# Shaping a minibinder around a histidine on an Oceanospirillales heme-binding protein

A helical histidine stands at the centre of the target site on this heme-binding protein from Oceanospirillales. Side chains from the first two helices of an 84-residue minibinder gather around it.

Target sequence: MIKQLVTLGAVLSIAGAVQATELPQQAYLNLDTAQQLANAALTQCASDGYNVSVSVVDASGVTRVQIRADKAGPHTLESSRKKAYTSASMGRATADFAALIKKMPEVAGLRDMDPNILILGGGLPLSVADQKIGGIGVGGAPGGHLDQACAQAAIDKVLGEK

Starting binder sequence: SFSDGLTPEEKAANRAAFEANLEDLMLELAVARKLVREGRGEGDKERLRREVLEWVGDQWIKSYRLPEEDADALRRAVRAYLRQ

The predicted pose of the binder on its target:
């Protein structure tokens, strides 16, 4: 009688041991939002007199939208993509890393960590409710700060009221 | 000329802004040259490199409204950079 009760209690204790891991959830950068961001940045730069390309990438750095103004140099598709990738991957403006390397030349190797990294102003991370959802990059204005201003204006217009 | 209609004060301000951003111009030229060299596209890469770097120079001339003398100097500097 006592041996059967102990055996039953041990079986019940073992049977209750496993609990499934809850998976994290993340906001998703859908195509419509990516298109609005790209169009807003292109329009802002065009109003400033600049012929640019704009790239919008998701949180993994995969391209969602690319657009090129009719007169933007052909290199600007790739430069805008790499700026978007860099800010999505590293979570900060590409200009911040450019400034860091200028201040601390010993970290210049940041430029060489990944062939998709480009540390030149014009890339900004995209976030909603403190969740990184991607990156936006602009290439072709006459200075990286001007590229970044177009990207910031797009973020403010499309995401700043959400 | 892109500088037509500017006052002497406006020309001086534009030149000062251009000079303050020369490091950014040199970085952009270097990046553009690297992107053309490393691109997977077929065709005449030397012609594409020339067109892209001249495009960068012309964008800067137009945006800063450089007078013709300074614009010509920048075009010569871009061509000299191409020969490296």
């Amino acid at each position: 009688m006592i041996k059967q009760l102990v055996t039953l209690g041990a079986v019940l204790s073992i049977a209750g041991a496993v609990q499934a891991t809850e998976l994290p959830q993340q906001a998703y950068l859908n195509l419509d939002t990516a298109q609005q961001l790209a169009n807003a940045a292109l329009t802002q730069c065009a109003s400033d007199g600049y012929n640019v390309s704009v790239s919008v990438v998701d949180a993994s750095g995969v391209t969602r939208v690319q657009i090129r103004a009719d007169k933007a140099g052909p290199h600007t598709l790739e430069s805008s993509r790499k700026k978007a990738y860099t800010s999505a991957s590293m979570g900060r403006a590409t200009a911040d890393f450019a400034a860091l390397i200028k201040k601390m030349p010993e970290v210049a190797g940041l430029r060489d960590m990944d062939p998709n990294i480009l540390i030149l102003g014009g890339g900004l991370p995209l976030s909603v409710a403190d969740q990184k959802i991607g990156g936006i990059g602009v290439g072709g204005a006459p200075g990286g700060h001007l590229d970044q201003a177009c990207a910031q204006a797009a973020i403010d217009k499309v995401l700043g009221e959400k | 000329s892109f500088s037509d209609g500017l006052t002497p004060e406006e020309k001086a301000a534009n030149r000062a802004a251009f000079e303050a951003n020369l490091e950014d111009l040199m970085l952009e030229l270097a990046v553009a040259r690297k992107l053309v060299r490393e691109g997977r596209g077929e065709g005449d890469k030397e012609r594409l490199r020339r067109e892209v770097l001249e495009w960068v120079g012309d964008q800067w001339i137009k945006s800063y409204r450089l007078p013709e003398e300074d614009a010509d100097a920048l075009r010569r500097a871009v061509r000299a950079y191409l020969r490296q």

All structures here are computed, and every effect on binding is estimated from the modelled interface rather than measured.

At the start, the histidine, target H75, meets binder A32 and L35 from helix 1 and V52 and W55 from helix 2. Binder L27 and V31 cover target L120, while binder W60, S63 and Y64 gather at the target loop around P142. Each step applies one or two replacements to the best design so far.

## Binder side chains facing target H75 and the P142 loop

The first step changes E to F at position 28 in helix 1 and L to D at position 48 in helix 2. The glutamate only grazes target H75, A141 and G143, and the leucine brushes target P74. Predicted affinity decreases sharply, and the variant is dropped. It has no reliable placement on the target. A bulky ring at 28 or a charge beside the nonpolar proline could each be responsible.

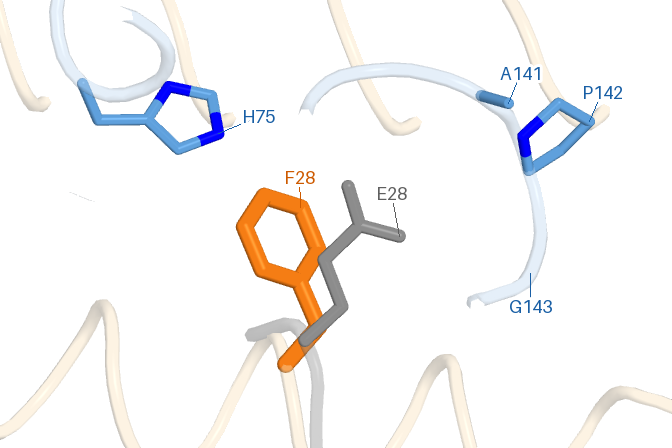
E to F at position 28, overlaid on the earlier pose near target H75, A141, P142 and G143, with the old side chain gray, the new one orange and target residues blue. Each close-up shows one of several predicted models, with close polar atoms joined by dashes; the text counts only contacts that most of the models share.

Step 2 combines E to W at position 28 with A to Q at position 32, one helical turn along. Binder E28 has the same light contacts, and A32 rests against target H75. The pair is predicted to be very harmful and is discarded. No dependable complex emerges. Both replacements add volume near the histidine, so crowding is a plausible cause.

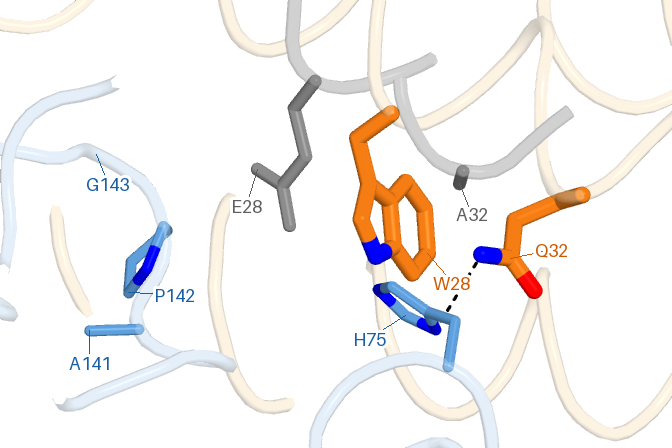
E to W at position 28 and A to Q at position 32, with target H75, A141, P142 and G143.

Step 3 makes E to L at position 28, at the fringe of target H75, and Y to I at position 64 in helix 2, where the tyrosine hydrogen-bonds to the backbone of target P142. A large decrease in predicted affinity leaves the starting design in place. The variant's binding mode is uncertain. Neither new side chain can form a hydrogen bond, but their effects cannot be separated.

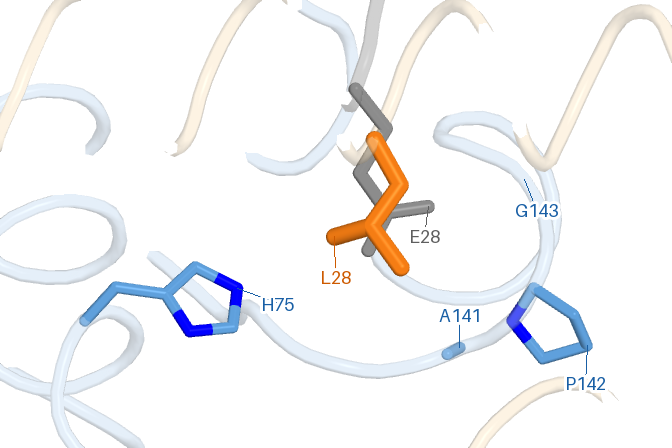
E to L at position 28, overlaid on the earlier pose beside target H75, A141, P142 and G143.

Step 4 changes only Y to R at position 64, removing the tyrosine bonded to the target P142 backbone. Predicted affinity decreases greatly, and arginine is not kept. The binder cannot be placed with confidence. Arginine can also donate hydrogen bonds, so the loop probably favors the rigid, uncharged ring and the way it positions its hydroxyl.

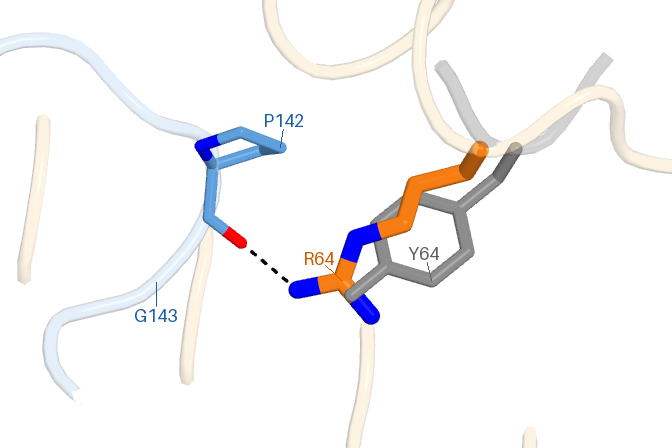
Y to R at position 64, beside target P142 and G143.

## Binder helix 3

Step 5 introduces A to S at position 77 and R to H at position 83, both in helix 3 and neither in steady contact with the target. The pair is predicted to be harmless, but brings no clear gain and is not retained. The new residues also form no lasting contacts. Binder L35 loses its contact with target E78, apparently at little cost.

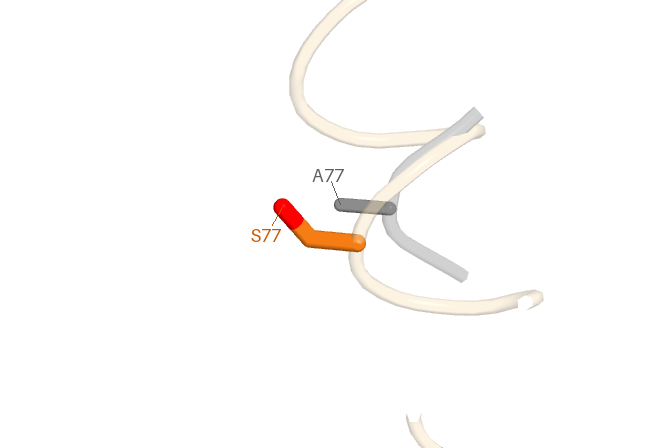
A to S at position 77, with no target residue near enough to be drawn.

## Binder helix 1 along target L120

Step 6 changes D to L at position 24 in helix 1, where the aspartate skims target G143, G144 and H145. Predicted affinity increases greatly, and this becomes the best design so far. Binder L24 lies against target L120 and G143. Binder E28 now sits against target H75 and hydrogen-bonds to S79, while binder E23 moves its salt bridge from target K102 to R111. Binder V31 and L35 lose contact with target L118 and E78, respectively. The gain may reflect this resettling of helix 1 as much as the leucine's own nonpolar contact.

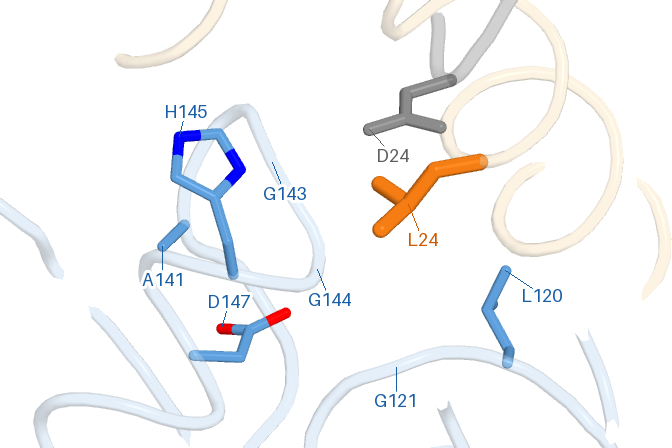
D to L at position 24, with target L120, G143, G144 and H145 among the residues drawn.

Step 7 makes L to Y at position 27, a helix 1 residue resting on target L120. Predicted affinity is essentially unchanged, so leucine stays. The tyrosine keeps that contact and both leans on and hydrogen-bonds to target R111, while binder E28 loses touch with target L120. These changes may offset each other.

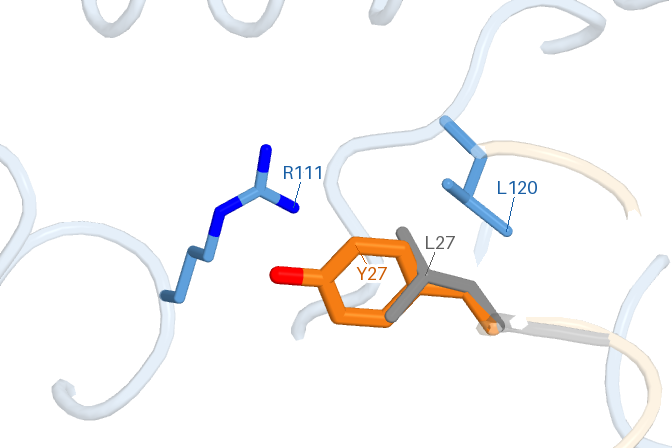
L to Y at position 27, with target R111 and L120.

## Binder helices 1 and 2 across the centre of the site

Step 8 pairs E to R at position 28 with E to L at position 51 in helix 2. In the best design so far, binder E28 lies against target H75 and L120, hydrogen-bonds to S79 and forms a salt bridge with K83, although the like-charged D147 is close. Binder E51 pairs with target R68 and contacts P74. The combination is predicted to be strongly harmful and is set aside. No trustworthy pose results. Both acids that paired with positive target residues are gone, and the arginine may also repel target K83.

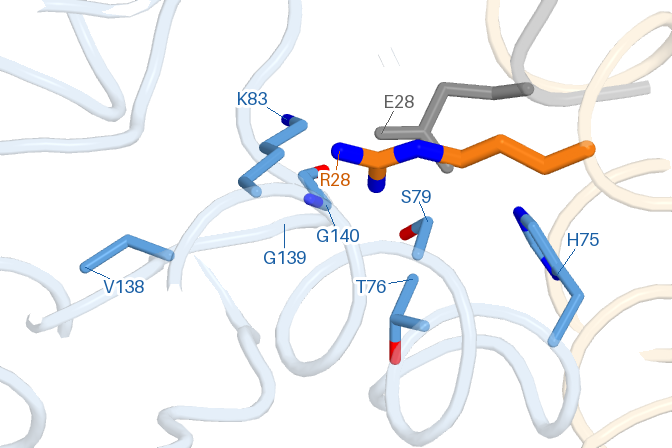
E to R at position 28, overlaid on the earlier pose near target H75, T76, S79 and K83.

Step 9 changes V to L at position 31 and Y to E at position 64. The valine, in helix 1, contacts target E78 and S79, and the tyrosine lies against target P142 while bonding to its backbone. Predicted affinity decreases steeply, and neither replacement is kept. The complex is too uncertain to show new contacts. Losing the tyrosine could suffice, as it does in step 4, so the effect of leucine at 31 is unknown.

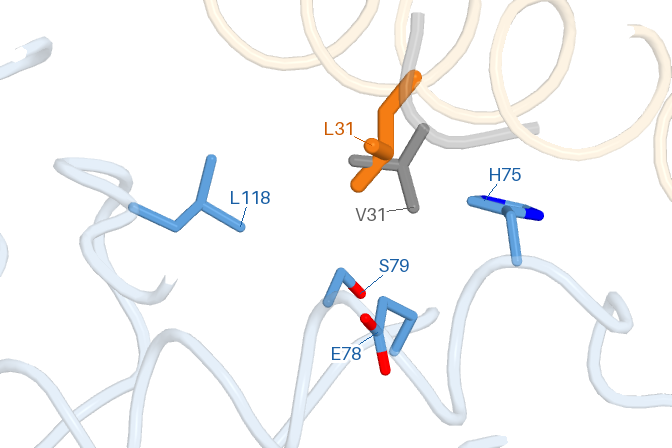
V to L at position 31, with target H75, E78, S79 and L118.

Step 10 makes E to Q at position 28 and W to L at position 55. The glutamate bonds to target S79 and K83, while the helix 2 tryptophan covers target G73, H75 and G140 and hydrogen-bonds to the G140 backbone. The pair is predicted to be very harmful and is rejected. The binder finds no convincing position. Glutamine lacks the charge for a salt bridge, and leucine lacks the broad ring and NH donor that suit exposed glycine backbone. Either loss could account for the result.

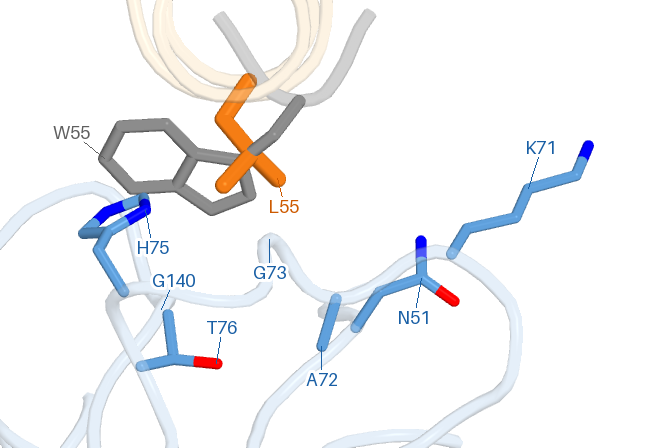
W to L at position 55, with target residues including G73, H75 and G140.

Step 11 combines L to D at position 24, restoring the original residue, with G to A at position 39 in the loop between helices 1 and 2. The leucine contacts target L120 and G143, and the glycine has no steady partner on the target. Predicted affinity increases, and both replacements enter the best design so far.

Binder D24 now touches target L120 and hydrogen-bonds to the G144 backbone. Binder N21 gains a hydrogen bond to target H145, binder W60 meets target G143, and binder Q59 loses contact with target Y50. Leucine at 24 is evidently not required. Binder A39 makes no lasting target contact, yet it is the only difference from the starting sequence. Alanine may stiffen the loop and help align the helices, though the contacts cannot establish this.

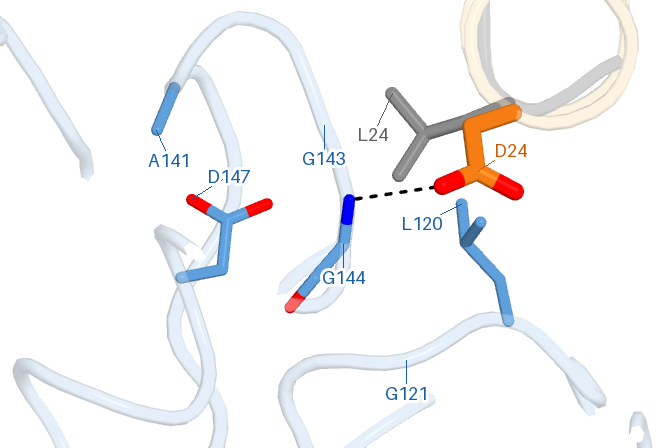
L to D at position 24, with target residues including L120, G143, G144 and D147.

Step 12 introduces E to W at position 28 and L to A at position 35, both in helix 1. The glutamate engages target H75, S79, K83 and L120, and the leucine covers target P74 and H75. Predicted affinity decreases by a wide margin, and the pair is dropped. No reliable arrangement is found. Tryptophan probably fits poorly in the polar site, and alanine may leave a gap over the proline and histidine.

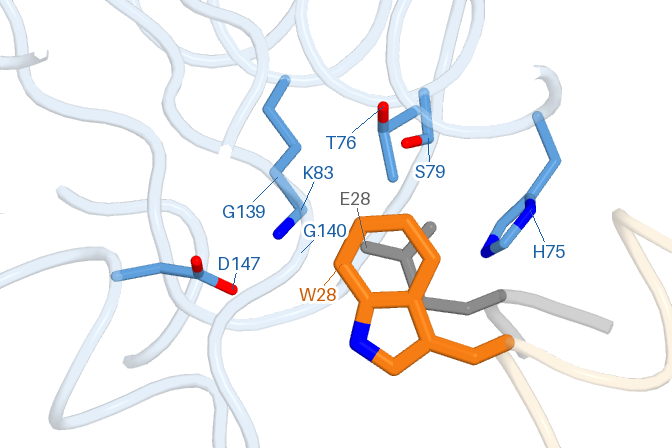
E to W at position 28, with target residues including H75, S79, K83 and D147.

## Around target P74 and P142, and the binder's connecting loop

Step 13 changes L to M at position 48, where the leucine rests against target P74. The replacement is predicted to be harmless, without a gain that would carry it forward. Methionine only brushes the proline. Binder L35 also loses target P74, while binder V52 gains target H75, suggesting that this nonpolar cluster can absorb small shifts.

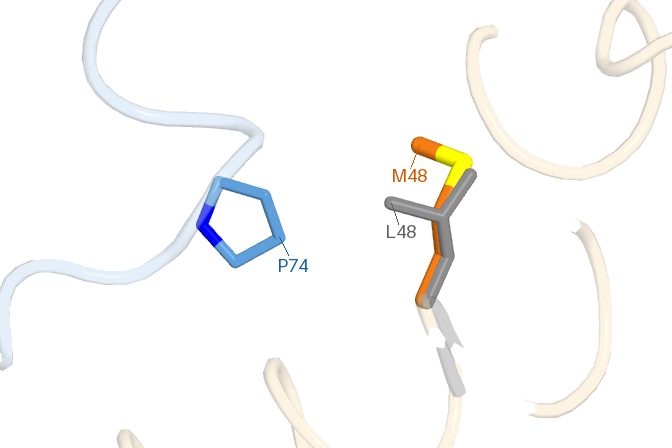
L to M at position 48, beside target P74.

Step 14 makes S to Y at position 63 in helix 2, where the serine contacts target P142. Predicted affinity holds about level, and serine stays. The ring reaches target Y50, P142 and L146. Binder D58 gains a hydrogen bond to target N51, and binder Q59 bonds to the target G49 backbone and touches Y50. The contacts do not explain why this broader interface brings no benefit.

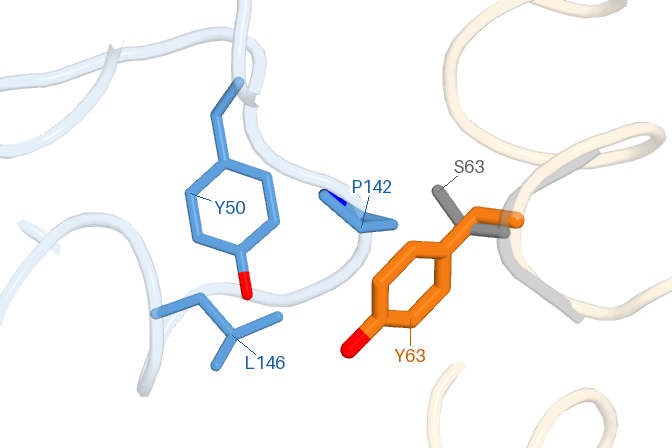
S to Y at position 63, with target Y50, P142 and L146.

Step 15 changes G to S at position 41, a loop residue without steady target contact. Predicted affinity hardly moves, and glycine is retained. The serine likewise has no lasting partner on the target, and the loop appears to accommodate it.

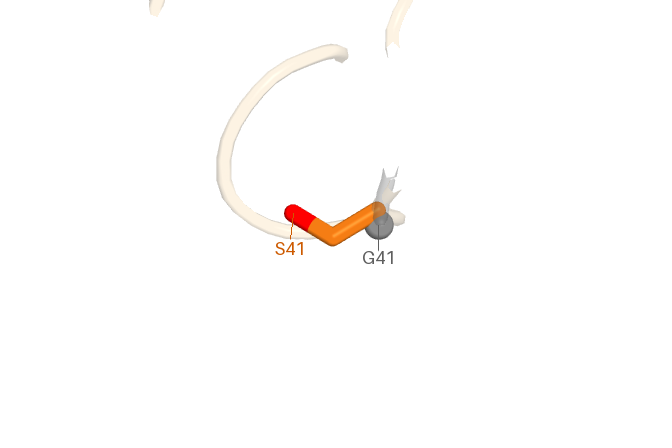
G to S at position 41, with no target residue near enough to be drawn.

Step 16 makes V to T at position 52, a helix 2 residue lying against target P74. The replacement is predicted to be harmless but is not adopted. Threonine makes only glancing contact with the proline, while binder E28 gains a hydrogen bond to target H75 and binder V31 also reaches that histidine. Threonine's valine-like shape probably explains the tolerance.

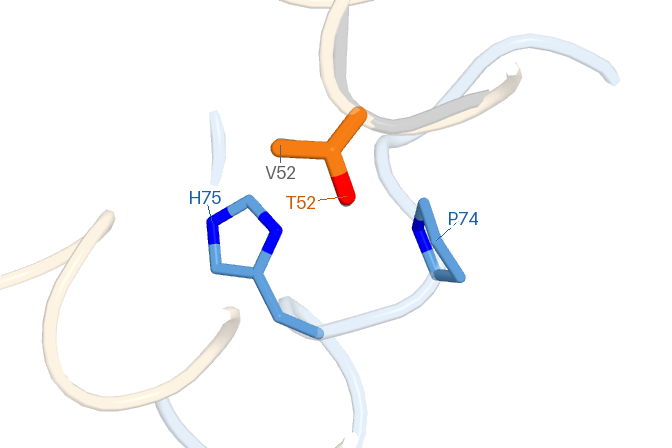
V to T at position 52, with target P74 and H75.

Step 17 changes A to L at position 32, whose methyl group sits against target H75. Predicted affinity decreases sharply, so alanine remains. The leucine contacts both target P74 and H75, binder N21 reaches target G143, and binder E28 hydrogen-bonds to the histidine. However, E28 loses its bonds to target S79 and K83, and binder D24 leaves target L120. The larger side chain probably wedges helix 1 out of position.

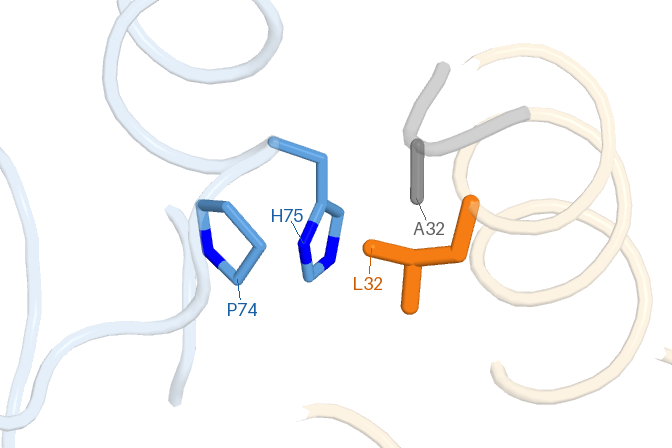
A to L at position 32, with target P74 and H75.

## The interface as a whole

The best design overall comes from step 11: SFSDGLTPEEKAANRAAFEANLEDLMLELAVARKLVREARGEGDKERLRREVLEWVGDQWIKSYRLPEEDADALRRAVRAYLRQ

Its modelled interface is confident, and its predicted affinity is far above that of the start. Because position 24 returns to aspartate, G to A at position 39 is the only net replacement, and its effect is presumably indirect.

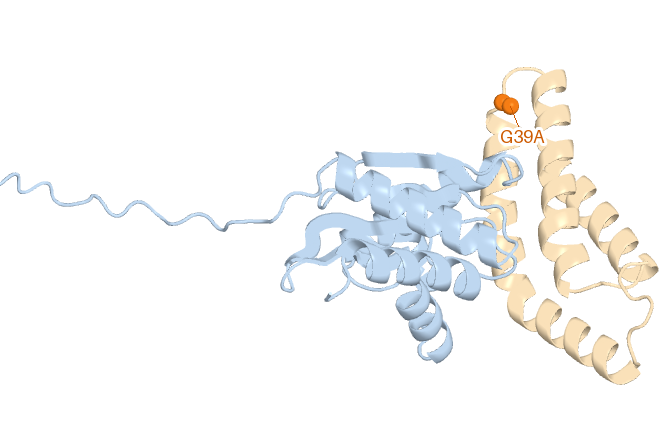
The final complex, with the target pale blue, the binder pale orange and the side chain from G to A at position 39 as orange spheres.

The predictions favor a binder that surrounds target P74 and H75 with nonpolar side chains at 35, 48 and 52 while keeping a small alanine at 32. They also favor tyrosine at 64 for the target P142 backbone. Single replacements support the preferences at 32 and 64. Glutamate at 28 for target S79 and K83, glutamate at 51 for target R68, and tryptophan at 55 for target G73, H75 and G140 also appear to carry the interface, although these, like binder L35, are changed only in pairs.

Near target L120, the predictions accept aspartate or leucine at binder position 24 and leucine or tyrosine at 27. With aspartate at 24, they favor alanine over glycine at 39. Methionine at 48, threonine at 52 and tyrosine at 63 are tolerated without gain. The changes to avoid are added bulk at 32, loss of the tyrosine at 64 and, most likely, loss of the acid at 28.